Scientist: The binder covers a mostly helical surface of the target, where hydrophobic side chains lie among charged ones, with loops alongside. The target is a DUF86 domain-containing protein from Actinomycetes, possibly just one domain of it.

Its sequence is: MNGCLCGGTRKRLADILDAAEKIAARVRRGRERYDADEDVQIVLTHLVQVIGEASFRLSSELTGRYRQVPWRQIVGMRHRVVHDYFAVDLDVLWAAASIDVPRLAEQVQGILDELTSHRDGIAGSHAAEDPER

The starting design is a 94-residue minibinder: MTPEEIAEVRREMRELHERYTKAREAALEALREHGDPDPDGDDPAVLQGTFAFDLLYYQDSFASGEMSAEEAKQGMREAFERHMARIERVMRKQ

How do they meet?

Colleague: All the structures and binding effects I describe are computed predictions, not measurements. The binder's second helix lays A52, F53, L55 and L56 against a patch that includes target I74, M77, V92 and A96. Its first helix reaches target A87, D91, V92 and I99, while T50, in the binder's connecting loop, hydrogen-bonds to target D100.

Scientist: What does Y to H at position 57, in the second helix, do?

Colleague: The modelled interface deteriorates sharply. Tyrosine rests against target Q73 and G76, whereas histidine only grazes target R72 and M77, and binder T50 loses its packing on target I99. The smaller, more polar ring seems a poor substitute here.

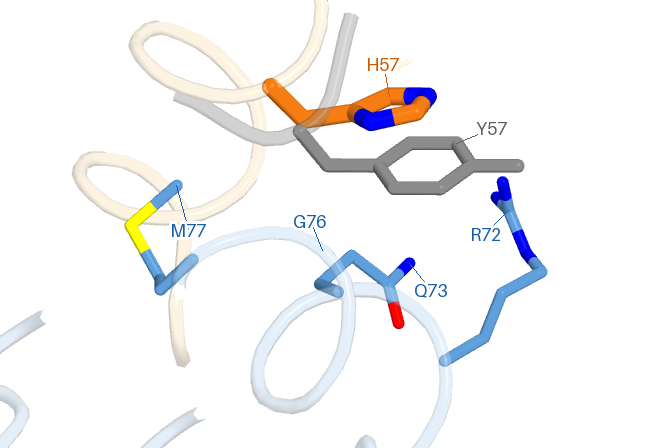
Y to H at position 57, with the old side chain gray, the new one orange, and target R72, Q73, G76 and M77 blue. Only one of the repeated predictions is pictured each time, with dashes for its possible hydrogen bonds; the text follows the consensus of the predictions, so the two can differ.

Scientist: And Q to N at position 48, in the loop?

Colleague: That is favored by the calculation and becomes the working design. Either amide only brushes target I99 and R103, but the neighbors rearrange. Binder T50 leaves target I99 and D100 for P70, while binder A52 and F53 gain backbone hydrogen bonds to target D100. The shorter side chain may let the start of the helix settle against that carboxylate.

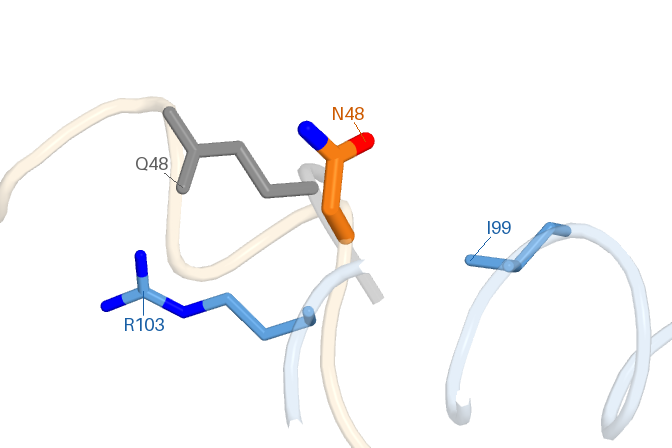
Q to N at position 48, beside target I99 and R103.

Scientist: What about A to I at position 45, in the loop, with Y to K at position 57?

Colleague: The pair is strongly disfavored. In the working design, A45 scarcely reaches target R103, while Y57 hydrogen-bonds to target R72 and lies against both R72 and Q73. The variant has no reliable pose. Lysine near an arginine could be repelled, but neither mutation is isolated.

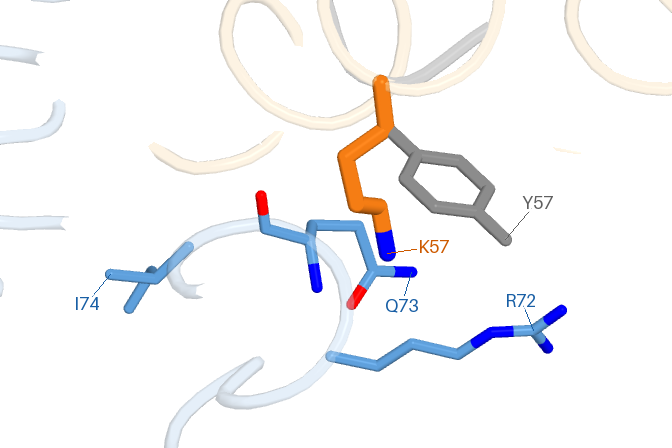
Y to K at position 57, overlaid on the earlier pose, with target R72, Q73 and I74.

Scientist: Suppose it is Y to D at position 57, alone.

Colleague: The modelled interface deteriorates severely. Aspartate might in principle pair with target R72, yet no dependable arrangement emerges. A short, charged group apparently cannot replace the ring lying along target R72 and Q73.

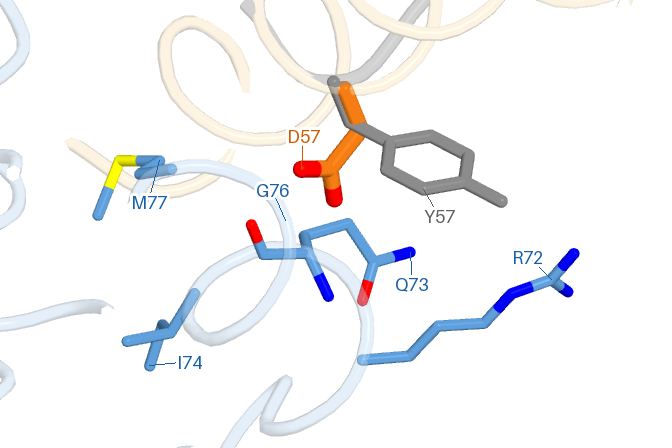
Y to D at position 57, placed on the earlier pose near target R72, Q73 and M77.

Scientist: How does A to K at position 45 fare?

Colleague: The modelled interface holds about level, so the mutation is not kept. Lysine, like alanine, only skims target R103. Binder T50 returns from target P70 to I99 and D100, while binder A52 and F53 lose their backbone bonds to target D100. Those changes may offset each other.

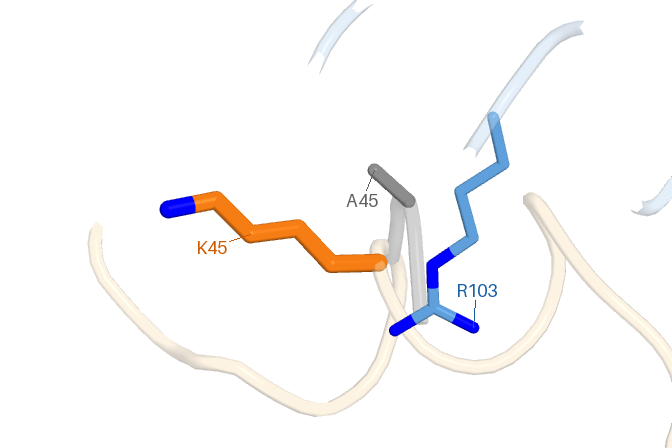
A to K at position 45, beside target R103.

Scientist: Take D to N at position 54 with L to Y at position 55, both in the second helix.

Colleague: The calculation heavily disfavors them. N54 touches target Q73 without the hydrogen bond aspartate makes. Y55 keeps leucine's contact with target V92 and adds a hydrogen bond to target D89, but binder M13 loses target V92 and binder H17 loses target D91. The larger ring may crowd out the first helix, though either mutation could be responsible.

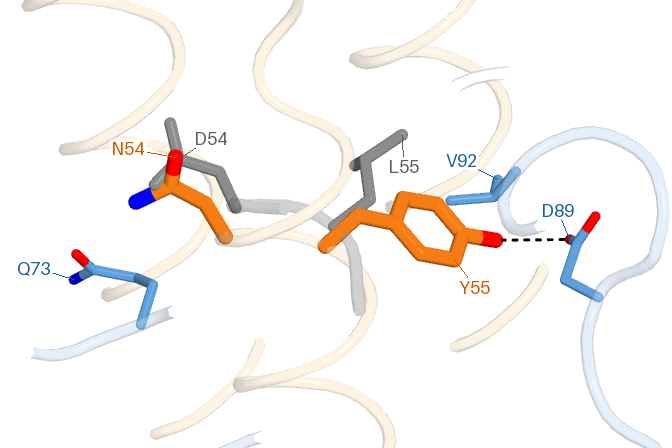
L to Y at position 55 and D to N at position 54, with target Q73, D89 and V92.

Scientist: What of K to A at position 22 and Q to R at position 59, one in each helix?

Colleague: There is a large deterioration in the modelled interface, with no trustworthy pose. Beforehand, K22 has no consistent target contact and Q59 merely grazes target A87, so the contacts don't explain it.

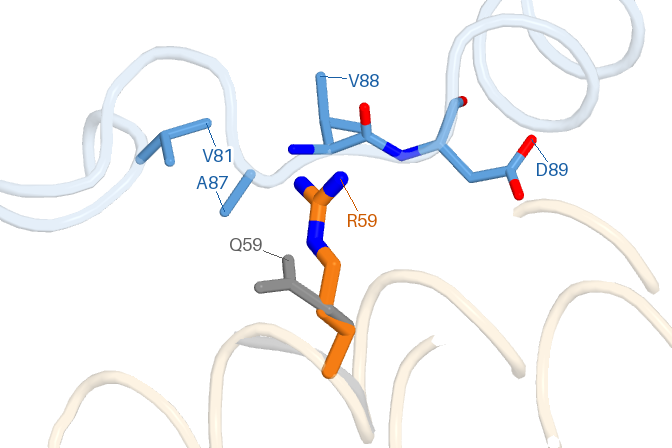
Q to R at position 59, overlaid on the earlier pose near target V81, A87, V88 and D89.

Scientist: And L to Q at position 56, in the second helix?

Colleague: It is strongly disfavored by the calculation. Leucine sits against target V92, and with glutamine the binder cannot be placed confidently. A polar amide probably pays to shed water there without finding a hydrogen-bond partner.

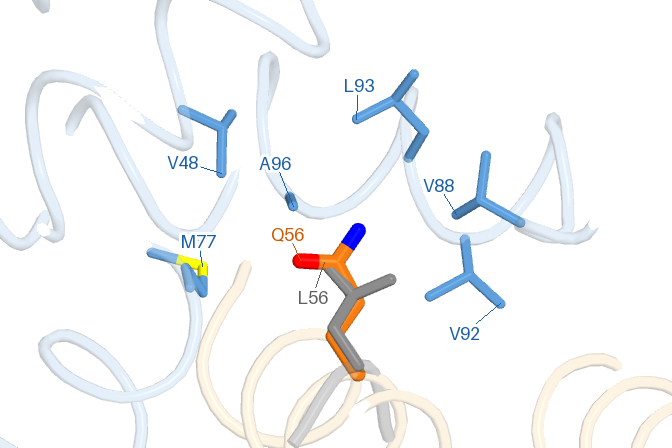
L to Q at position 56, set on the earlier pose among target M77, V88, V92 and L93.

Scientist: What happens with A to M at position 52, near that helix's start?

Colleague: The modelled interface deteriorates greatly. Alanine nestles against target A95 and A96, with its backbone bonded to target D100, while methionine yields no settled pose. The helices probably approach too closely to admit a long side chain.

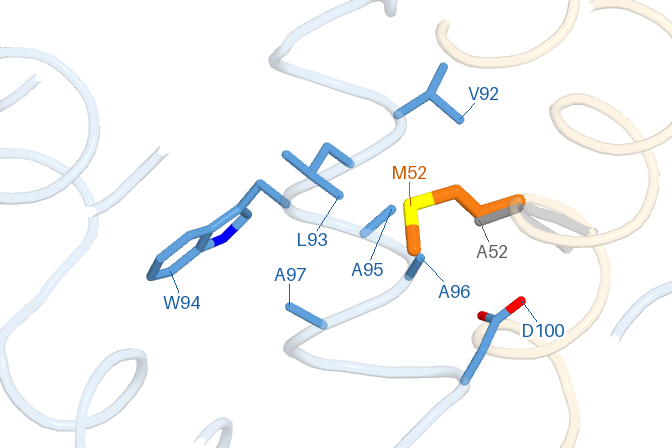
A to M at position 52, overlaid on the earlier pose, with target A95, A96 and D100.

Scientist: Consider R to Y at position 24, in the first helix, plus N to L at position 48.

Colleague: This variant is disfavored by a wide margin. R24 leans on target I99, and N48 lightly touches target I99 and R103. Their more hydrophobic replacements give no reliable pose. Lost packing or an altered loop could each contribute.

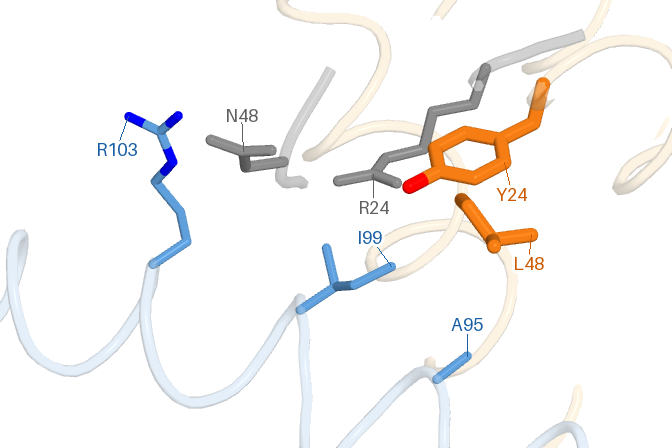
R to Y at position 24 and N to L at position 48, with target A95, I99 and R103.

Scientist: How about T to I at position 50, in the loop?

Colleague: The modelled interface deteriorates steeply. Threonine rests on target P70, but isoleucine leaves the binder's placement uncertain. Both branch close to the backbone, so the missing hydroxyl or the added bulk on that branch may be the trouble.

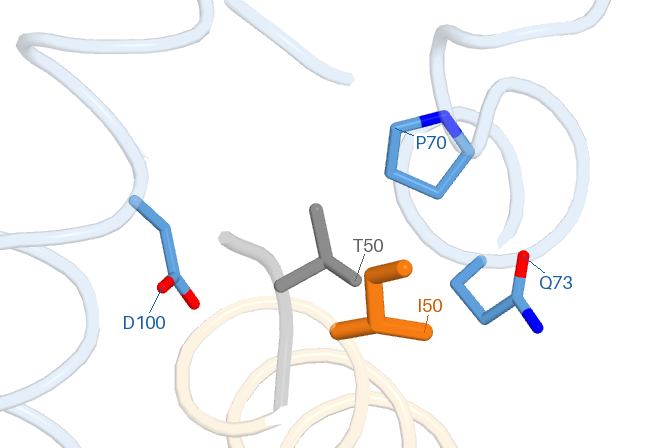
T to I at position 50, near target P70, Q73 and D100.

Scientist: What follows from R to W at position 10, in the first helix, with A to G at position 52?

Colleague: The calculation strongly disfavors the combination. Tryptophan keeps arginine's hydrogen bond to the backbone of target A87 and adds packing on target F86 and A87. Glycine keeps the backbone bond to target D100 but loses target A95 and A96. Binder D60 and A63 gain contacts with target R80 and F86, respectively, while binder H17 loses its bond to target D91. Losing alanine's snug, helix-stabilizing methyl may outweigh the gains, though that mutation is not isolated.

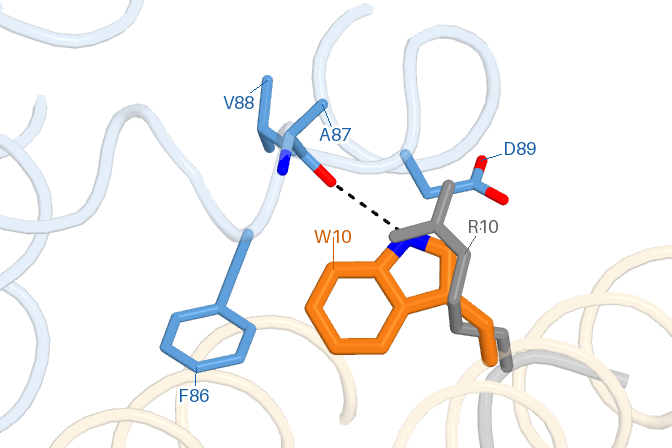
R to W at position 10, beside target F86, A87, V88 and D89.

Scientist: And R to N at position 10 with Y to G at position 57?

Colleague: The modelled interface comes out about even, and the working design stays. N10 gives up the bond to target A87 and grazes target Y85 and F86, while G57 hardly reaches target Q73 and M77. Binder Y58 replaces D54 in bonding to target Q73, and binder M1 and F53 pick up target F86 and P70, respectively. These contacts may compensate, so the tyrosine is not indispensable in every setting.

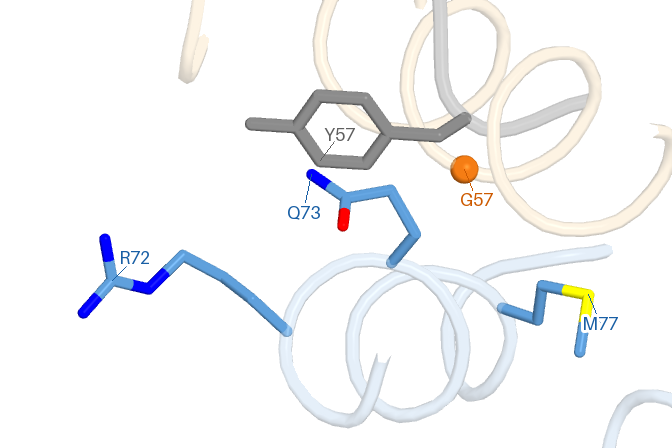
Y to G at position 57, with target R72, Q73 and M77.

Scientist: In the first helix, what about H to R at position 17 and R to H at position 24?

Colleague: Together they are heavily disfavored. H17 lies against target D91 and V92 and bonds to the backbone of that aspartate, while R24 covers target I99. The variant has no dependable pose, suggesting that at least one of these residues helps seat the helix.

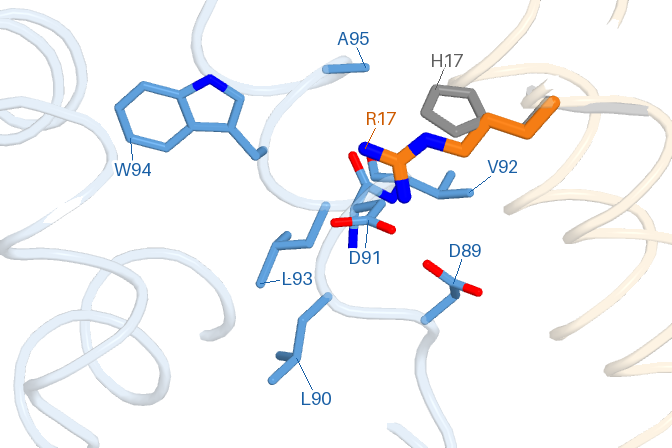
H to R at position 17, laid on the earlier pose near target D89, D91 and V92.

Scientist: What comes of T to Y at position 50 with D to A at position 54?

Colleague: The modelled interface improves, making this the working design. Where threonine rests only on target P70, tyrosine also spans target D100, R103, L104 and Q107. It hydrogen-bonds to target Q107 and the backbone of L104, and its own backbone bonds to target D100. A54 loses the bond to target Q73, and binder H17 its bond to target D91. Meanwhile, binder L56 and D60 settle against target R80, with D60 forming a salt bridge. A long ring with a polar tip plausibly supplies what isoleucine cannot, but the credit belongs to the pair.

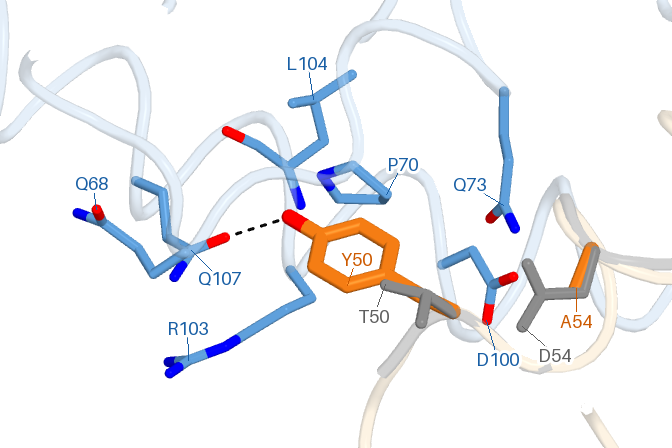
T to Y at position 50 and D to A at position 54, with target P70, Q73, D100, R103, L104 and Q107.

Scientist: Then D to N at position 60 with A to G at position 63, further along the second helix?

Colleague: The modelled interface deteriorates drastically, leaving no reliable pose. D60 pairs with target R80, and A63 touches target F86. The mutations remove a charge and a methyl group, and either loss could matter.

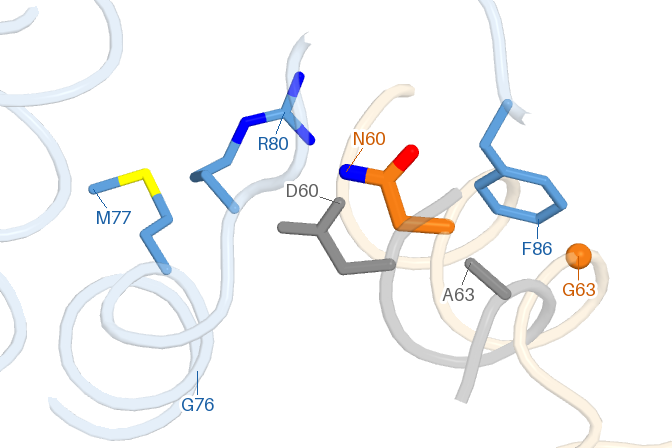
D to N at position 60 and A to G at position 63, overlaid on the earlier pose near target R80 and F86.

Scientist: What does A to K at position 45 do in this working design?

Colleague: It is neither favored nor disfavored to any real degree, so alanine stays. In place of a glancing contact, lysine brings a like charge close to target R103, while binder H17 regains its bond to the backbone of target D91. The effects may cancel.

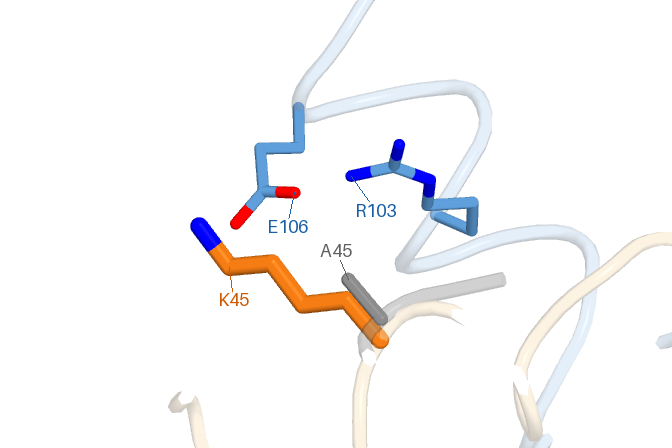
A to K at position 45, near target R103 and E106.

Scientist: And D to N at position 60 by itself?

Colleague: That is strongly disfavored by the calculation. The salt bridge to target R80 disappears, asparagine finds no steady partner, and the binder shifts. Binder H17 and R24 lose their packing on target D91 and I99, and binder Y50 its backbone bond to target D100. Since the two side chains are similar in size, charge is probably what matters.

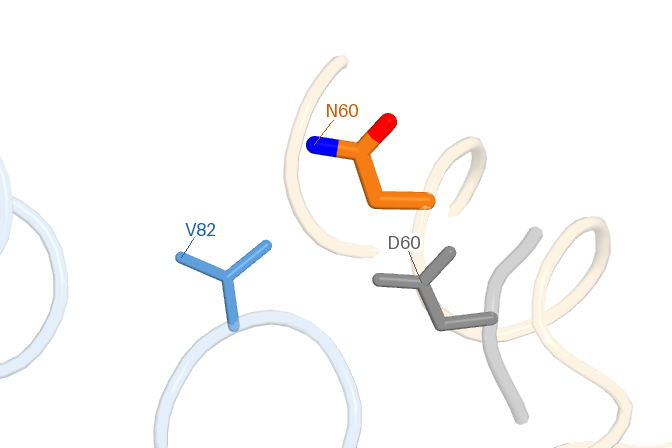
D to N at position 60, with the old binder laid onto the new pose and target V82 shown.

Scientist: What about F to M at position 51 and F to M at position 53, where the second helix begins?

Colleague: The modelled interface deteriorates sharply. F51 only grazes target D100, but F53 fits among target I74, M77, A96, D100 and V101. In the variant's shifted pose, M51 has no steady contact and M53 just brushes target V50. Binder L55 also loses target V92, and binder L56 loses target R80. Flexible methionine probably fills the site of F53 poorly, although the two mutations cannot be separated.

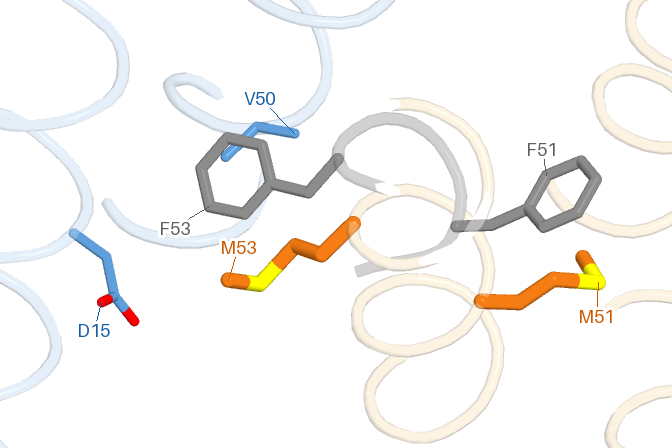
F to M at positions 53 and 51, with the old binder laid onto the new pose and target D15 and V50 shown.

Scientist: Which design comes out best overall?

Colleague: The one carrying Q to N at position 48, T to Y at position 50 and D to A at position 54. It is strongly favored over the start, and its interface is predicted with confidence.

Its sequence is: MTPEEIAEVRREMRELHERYTKAREAALEALREHGDPDPDGDDPAVLNGYFAFALLYYQDSFASGEMSAEEAKQGMREAFERHMARIERVMRKQ

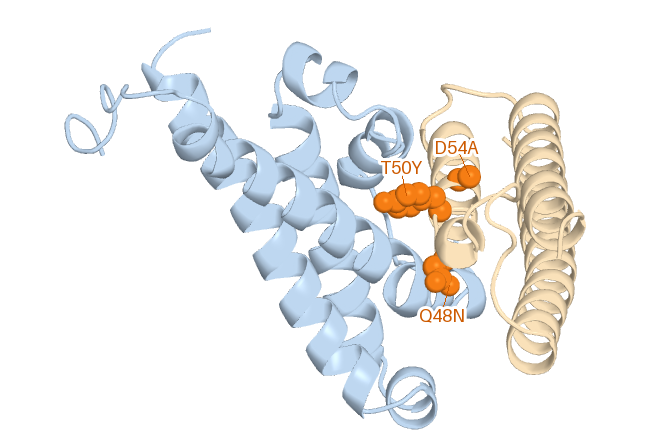
The final complex, with the target pale blue, the binder pale orange and the side chains that differ from the start as orange spheres.

Scientist: So what does this target want from a binder?

Colleague: The predictions favor a closely fitted hydrophobic center on the binder's second helix: alanine at 52 against target A95 and A96, phenylalanine at 53 among target I74, M77 and V101, and leucines at 55 and 56 over target V92. Around it they favor a negative charge at 60 for target R80, asparagine at 48, and tyrosine at 50 reaching target L104 and Q107, accompanied by alanine at 54. Binder H17 and R24 appear worth keeping against target D91, V92 and I99, though that evidence comes from paired mutations.

They disfavor bulk at 52, a polar amide at 56, isoleucine at 50 and a neutral amide at 60. At 57, beside target R72 and Q73, they prefer tyrosine to histidine or aspartate, although glycine is tolerated alongside asparagine at 10. Lysine at 45 brings no predicted gain, and added contacts at the rim do not appear to make up for disturbing the center.